Fitting a nanobody to UPF0102 protein CYA_0708

The target, UPF0102 protein CYA_0708 from Cyanophyceae: MPKRTSLQNMGEAGEACVRQYLEEQGWQILAQQWRCRWGELDLVASRAGELIFVEVKTRSGQGWDQKGLLAVGIQKQQRLIRAAQAFLSQHPDLAELACRFDVALVEQRPGKEGVSYALADYLQGAFELWE

The starting nanobody: EVQLQASGGGFVQPGGSLRLSCAASGYDFDIGIMGWFRQAPGKEREFVSAINIGGGDTTYYADSVKGRFTISRDNSKNTVYLQMNSLRAEDTATYYCAPVLFPGRRGFGAFAAYWGQGTQVTVSS

A model of the two together, with the target as the first chain:
């Protein structure tokens, strides 16, 4: 019997779903569930001079207004930005890349052979940037 | 929720000097890139200077301030500074500090999640 909670398993399945989507779009996954003292990055990926940090939200059941579910509060944004800084400090070869934060919504659905997971929405550049 | 707070602004004559400071409780400046930005009334926000703390304190400056402004930090005080010399009227603005993730050719951007009120610098006769 696995010792992990059902929420941990669903979260990992959701991240796997987004990872597959990103790989199909040509992204190379650099890290998954990368932790530091300031927070955790769900997925980190690169492609042709770009670097993305993707926050994955997984839920069960039929979707409501999915745009509201993509919101990330200010305190969470701060933790993710700090974690991204920590990641970049350990990867100086990536420090000059253009980067952004994306949010992916994954829906757990009933499937032919149990549950399945599908990307329900993907928001590029989810954190407001001021240049 | 943390906001980085800039301080040290004031009223100064052209040719004068000011030193701005950037600090926040609960936010360590021991890694990453920290930047200074400014916004004058009626103008777009613009990048001023940045320091890559994790990269041996490499510094960056906007062309308009090179040779006049110096960015630095003090690890013992967990503070980033902007020394502004030879000030001009066009340096009048509200100055902000913020973490930066977009170095290089795309410029330096600041995330709204860290945006504070800034500090006013006014350069006038």

The site includes a helical stretch of the target from I74 to L88, a loop and strand from E96 to F101, the tail from F127 onward, and a loop bearing R37 and W38. The nanobody meets it with its CDR1 and CDR3 loops and a few framework residues. Numbering runs sequentially along each chain and follows no antibody scheme.

All structures and outcomes here come from computation, and none from experiment. Each design makes swaps in the current lead, the best binder so far, and is compared with it.

1. What happens when the starting nanobody takes A110P/F111A in CDR3? Result: it comes out far behind in the prediction. Binder A110 had a backbone hydrogen bond with target W130, and binder F111 lay against target I81, F101, F127 and L129. The variant cannot be placed reliably. Proline lacks a backbone NH and alanine lacks the ring, so either swap could be responsible.

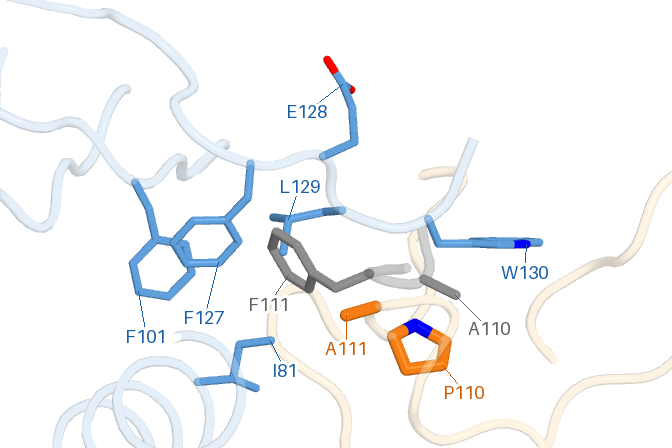
A110P/F111A near target I81, F101, F127 and W130, with old side chains gray, new ones orange and target residues blue. Only one of the repeated predictions is pictured each time, with dashes for its possible hydrogen bonds; the description keeps to bonds found in a majority of the models.

2. How does G109N/A110P fare? Result: this design also falls far behind in the prediction. Binder G109 only grazed the target's tail, and the new contacts are too uncertain to read. Since binder F111 is intact here, suspicion falls on proline disrupting the backbone pairing with target W130, though A110P is never tested alone.

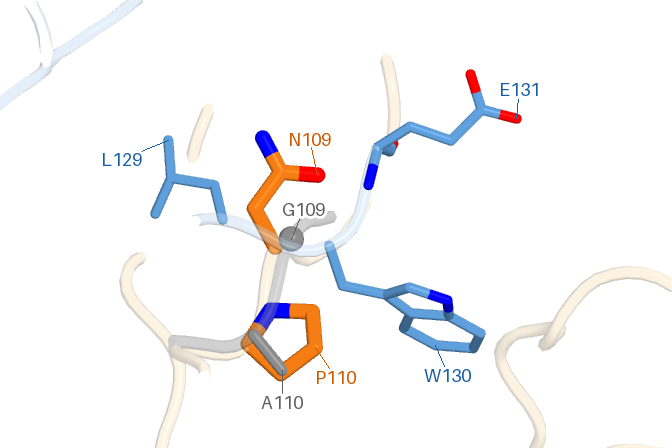
G109N/A110P beside target L129, W130 and E131.

3. What about A110F/F111L? Result: the prediction puts it far behind. The pair stays hydrophobic, yet no dependable binding arrangement emerges. Greasiness alone seems insufficient: the bulkier residue 110 may disturb the pairing with target W130, or leucine may fill the patch around target I81 and F127 less well than phenylalanine.

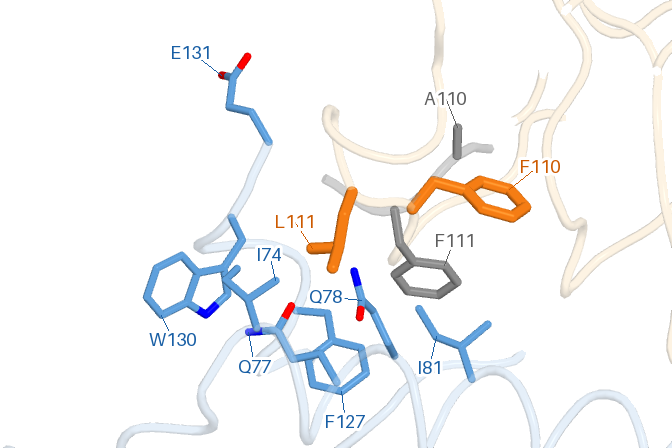
A110F/F111L with target I81, F127 and W130.

4. What does P99Q do at the base of CDR3? Result: it lands far behind in the prediction. Binder P99 merely brushed target Q85, and the variant has no trustworthy placement, so contacts do not explain the loss. The rigid proline may help set the loop's shape.

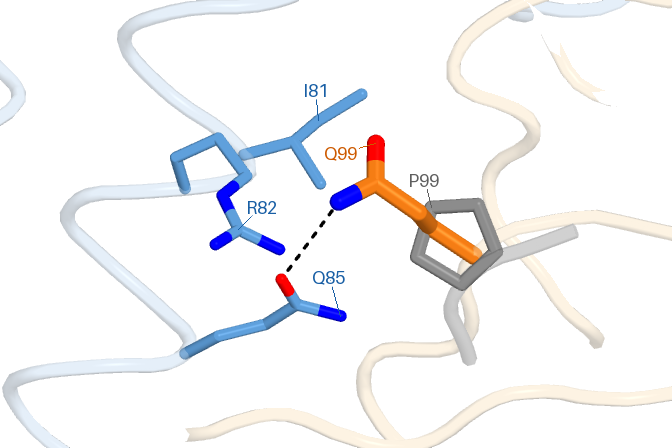
P99Q near target I81, R82 and Q85.

5. Where does F102W/F108R leave the design? Result: behind in the prediction. Binder F102 rested on target A98, C99 and L129, while binder F108 hardly reached target E131. Arginine could in principle pair with that glutamate, but the modelled complex is too uncertain to show this, or whether the larger tryptophan fits.

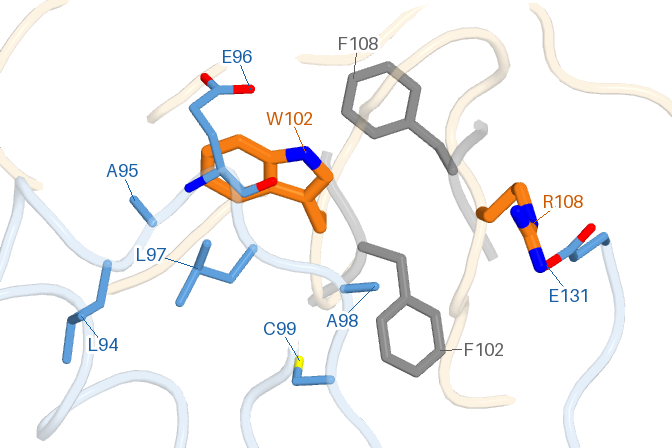
F102W/F108R laid onto the earlier design's pose, near target E96, A98, C99 and E131.

6. What follows from P103S in CDR3? Result: it comes out ahead in the prediction and becomes the current lead. Proline leaned on target E96, whereas serine touches target E131 and hydrogen bonds to it. Binder F37 also gains contact with target E131, and binder A112 with target W130. A small polar residue may let the loop settle toward the acidic tail.

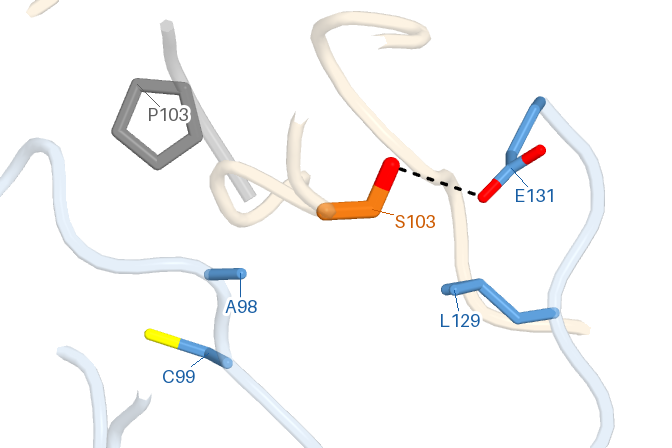
P103S near target A98, L129 and E131, with the old binder laid onto the new pose.

7. With S103 in place, how does F102P/R106G compare? Result: it moves ahead in the prediction, and both swaps are kept. Binder F102 lay against target E96; proline instead nestles against target L88, A95 and C99, retaining the backbone hydrogen bond with C99. Residue 106 makes only glancing contact before and after. The nonpolar fit plausibly helps, although the swaps are not separated. Binder S103 loses its hydrogen bond to target E131, so that bond appears dispensable.

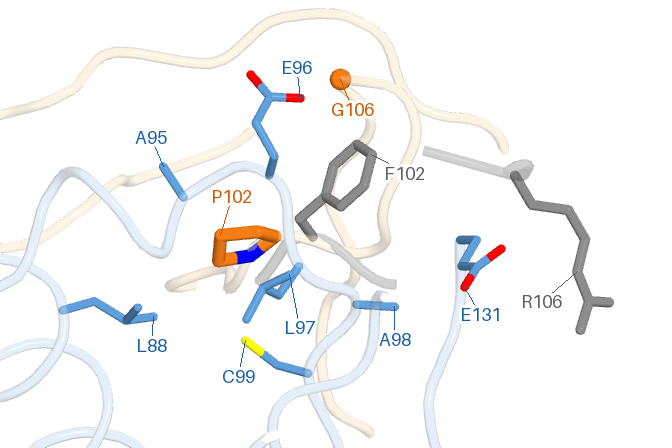
F102P/R106G with target L88, A95, E96 and C99.

8. What is the effect of P102I/S103I? Result: the design drops far behind in the prediction. Binder I102 holds no stable contact, giving up proline's packing and the backbone bond to target C99. Residue 103 moves from target E131 to L129, and the binder shifts on the target. Adjacent branched side chains may not suit this part of the loop.

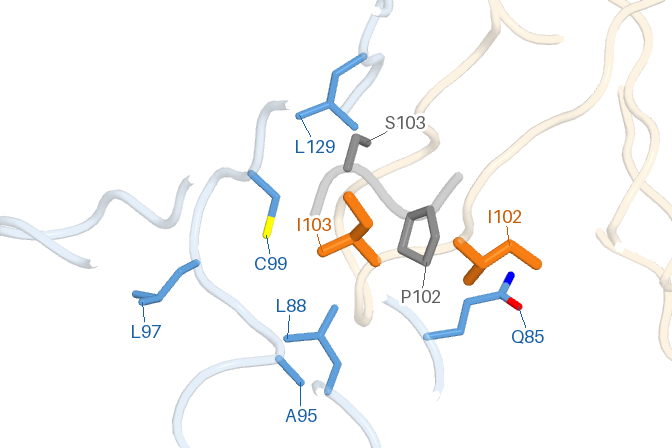
P102I/S103I near target L88, A95, C99 and L129, with the old binder laid onto the new pose.

9. How about L101P/S103D? Result: it finishes far behind in the prediction, with no reliable placement. Binder L101 had fitted against target A84, Q85, C99 and F101, and binder S103 against target E131. Proline lacks leucine's reach, and aspartate could repel the glutamate; either might account for the loss.

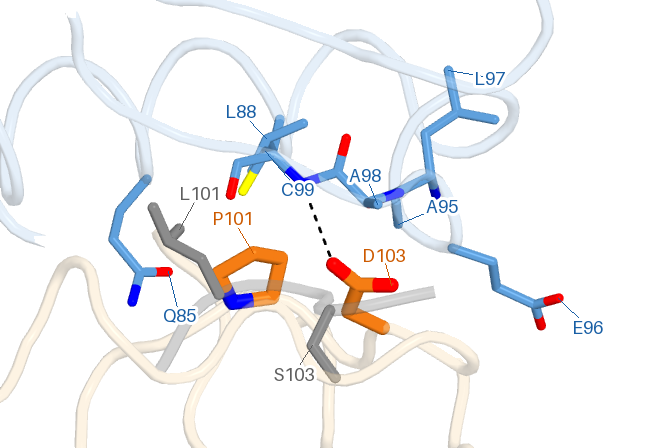
L101P/S103D beside target Q85, L88, E96 and C99.

10. What comes of I33V/R105G, spanning CDR1 and CDR3? Result: the prediction places it ahead, and it becomes the current lead. Valine keeps isoleucine's backbone hydrogen bond to target Q85. Binder R105 had no lasting contact, and glycine just skims target E96. These contacts do not explain the gain, which may lie in how the loops arrange themselves.

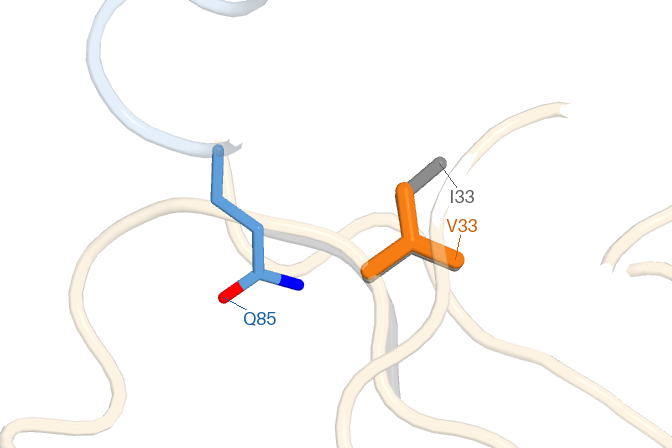
I33V beside target Q85.

11. Where does V100A/G109Q end up? Result: about level in the prediction, so the current lead stays. Residue 100 keeps its backbone bond to target Q85. Unlike the glycine it replaces, binder Q109 presses on target L129 and hydrogen bonds to the backbone of target C99. However, binder F37 and S103 lose contact with target E131, so gains and losses may cancel.

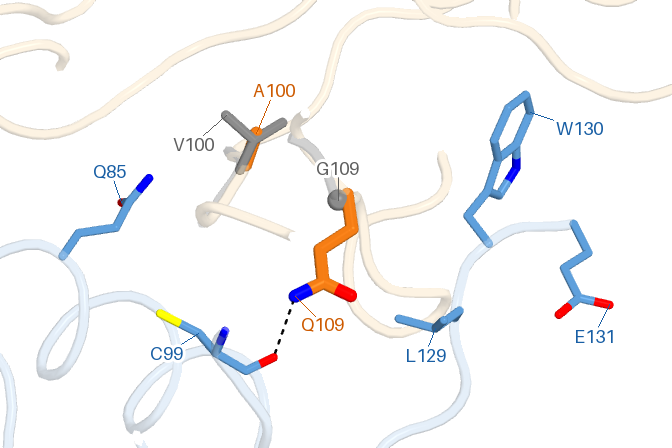
V100A/G109Q with target Q85, C99 and L129.

12. What does A113F/Y114L do at the end of CDR3? Result: it comes out far behind in the prediction. Phenylalanine spreads across target I74, Q77, Q78 and I81, but leucine scarcely reaches I81, where tyrosine had packed. The hydrogen bonds from binder A113, Y114 and V2 to target Q78 disappear, as does the backbone pairing of binder A112 with target E128. Added bulk apparently cannot replace this polar network.

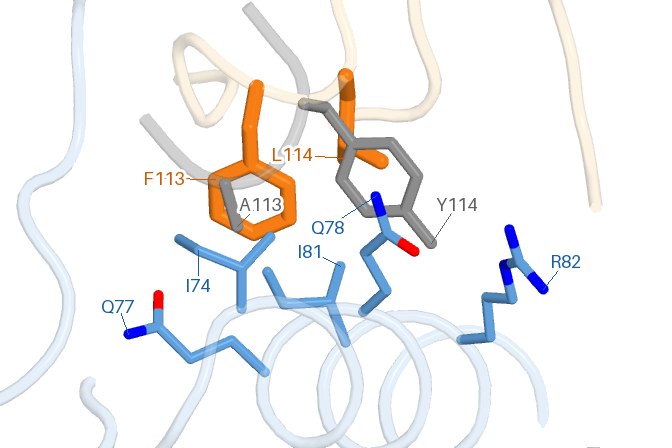
A113F/Y114L against target I74, Q77, Q78 and I81.

13. How does V33F/S103R perform? Result: it trails the current lead in the prediction. Binder F33 keeps the backbone bond to target Q85 and adds packing on target L88 and A95, while binder R103 forms a salt bridge with target E131. Elsewhere, binder Y27 loses its hydrogen bond to target Q85, and binder L101 its contact with target A84. The larger side chains may unsettle their surroundings.

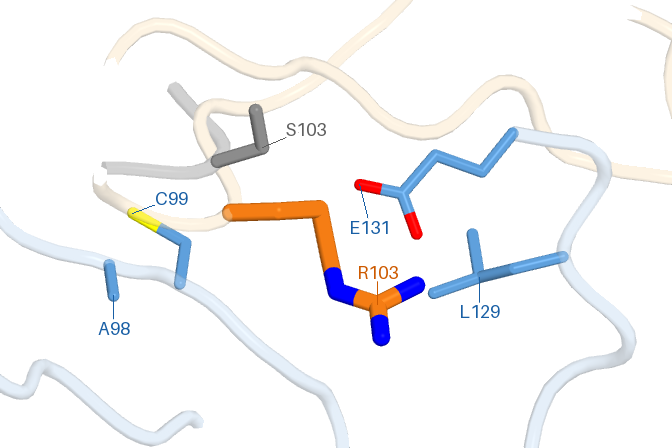
S103R near target A98, L129 and E131.

14. And S103H on its own? Result: it comes out behind in the prediction. Histidine keeps serine's contact with target E131, adds a hydrogen bond to it and reaches target L129, while binder D30 and I31 gain polar links to target R82. The contacts do not account for the decline, a reminder that a busier interface need not be a better one.

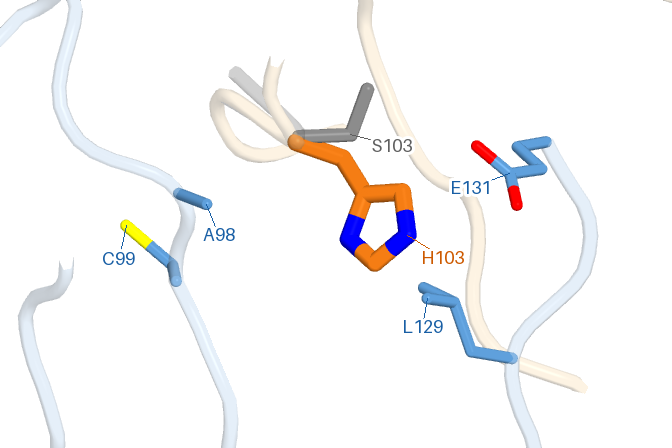
S103H near target C99, L129 and E131.

15. What happens with S103G/G106A? Result: the prediction has it behind. Serine's packing on target E131 fades to a light touch, and binder A106 loses glycine's faint contact with target E96. The missing serine side chain or altered loop flexibility could be the cause.

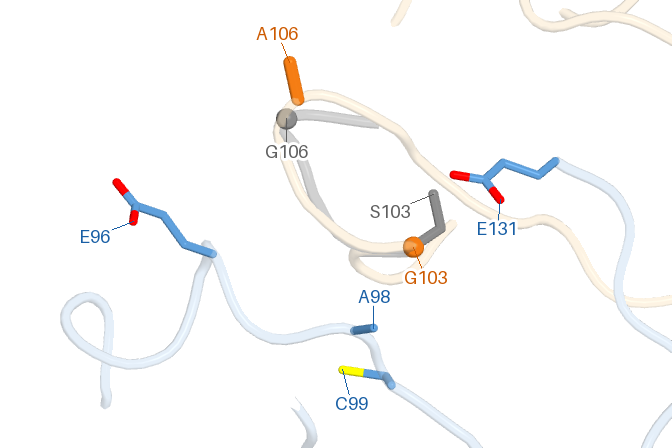
S103G/G106A with target E96, A98 and E131.

16. How does S103N/A113R turn out? Result: far behind in the prediction. Binder N103 leaves target E131. Binder R113 still touches target I74 but loses alanine's packing on target Q77 and backbone bond to Q78, and binder V2 lets go of Q78 too. New hydrogen bonds from binder G32 and N52 to target S89 evidently do not compensate. Arginine may be too large to sit close to the helix.

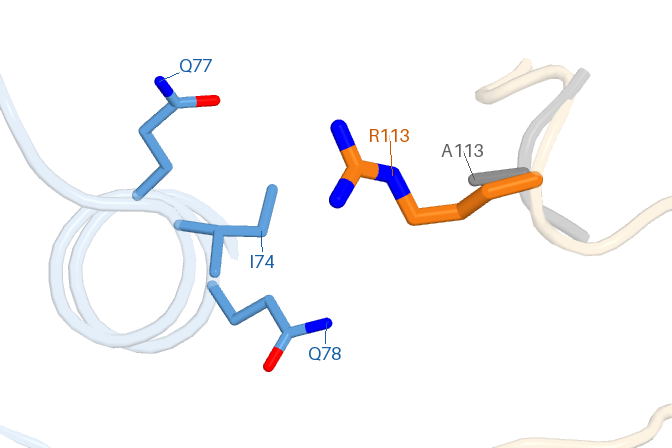
A113R near target I74, Q77 and Q78, with the old binder laid onto the new pose.

17. What does L101V/G104R bring? Result: the design falls behind in the prediction. Valine retains only target C99 from leucine's partners, and binder P102 loses target L88. Binder R104 makes a salt bridge with target E50, where glycine had only slight contacts with the target. The new charge pair probably cannot repay the lost hydrophobic packing.

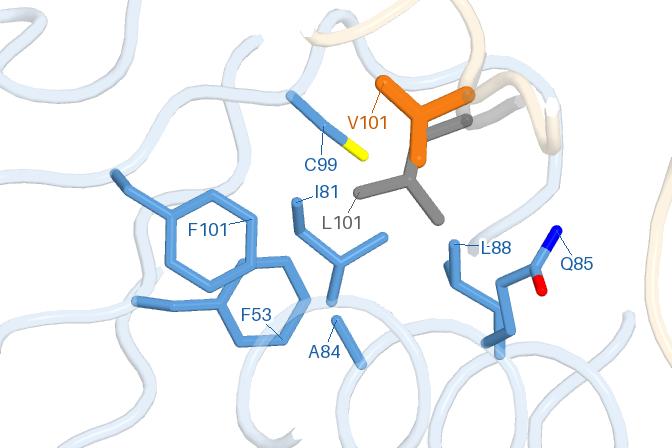
L101V among target A84, Q85, L88, C99 and F101.

18. What about D28T/D30Q in CDR1? Result: it comes out behind in the prediction. Binder D28 lightly touched target R37 and R82, and threonine has no consistent partner. Binder Q30 gives up aspartate's salt bridge with target R37, and binder Y27 loses its hydrogen bond to target Q85. Negative charge seems to suit this arginine-bearing edge of the site.

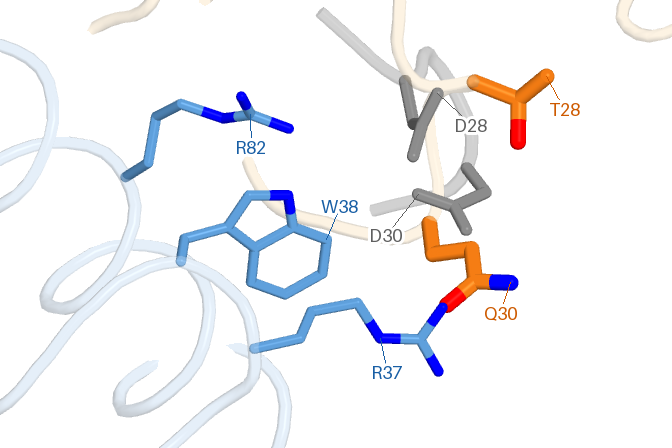
D28T/D30Q beside target R37, W38 and R82.

The best overall is design 10, which carries I33V/F102P/P103S/R105G/R106G. It comes out far ahead of the starting nanobody in the prediction, and its interface is modelled with confidence.

Its sequence: EVQLQASGGGFVQPGGSLRLSCAASGYDFDIGVMGWFRQAPGKEREFVSAINIGGGDTTYYADSVKGRFTISRDNSKNTVYLQMNSLRAEDTATYYCAPVLPSGGGGFGAFAAYWGQGTQVTVSS

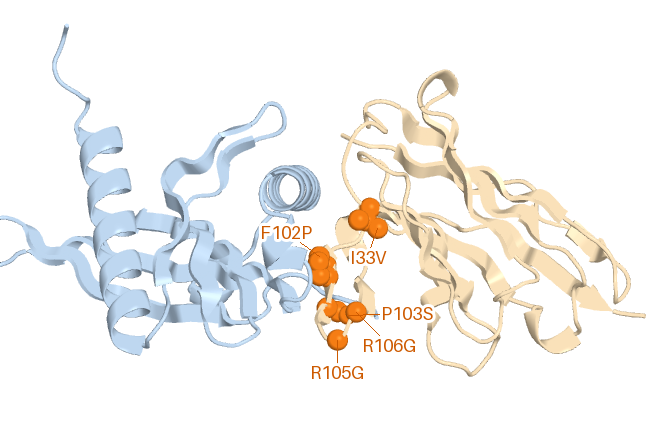
The whole final complex, with the target pale blue, the binder pale orange and side chains that differ from the start as orange spheres.

What does this target want from a binder? The predictions favor hydrophobic anchors in CDR3: leucine at binder position 101, reaching target A84, C99 and F101, and phenylalanine at 111, against target I81, F101, F127 and L129. Proline at 102 fits beside target L88 and A95. At 103, serine is preferred over both proline and histidine in direct comparisons. Most other preferences are inferred from paired swaps and are less certain.

Around these anchors, the predictions favor keeping the backbone pairing of binder A110 and A112 with target W130 and E128, a small residue at 113 and tyrosine at 114 against target Q78, and aspartate at 30 facing target R37. Binder Y27, V33 and V100 hydrogen bond to target Q85, while framework R45 and W115 pack against target W130. Proline at 99 is favored despite its slight contact, and glycines at 105 and 106 are well tolerated.

The changes to avoid, as far as these predictions go, are proline at 101 or 110, smaller anchors at 101 or 111, bulk at 113, and removing the negative charge of binder D28 and D30 together. A new salt bridge or hydrogen bond is not enough reason to expect tighter binding, especially when it displaces contacts already in place.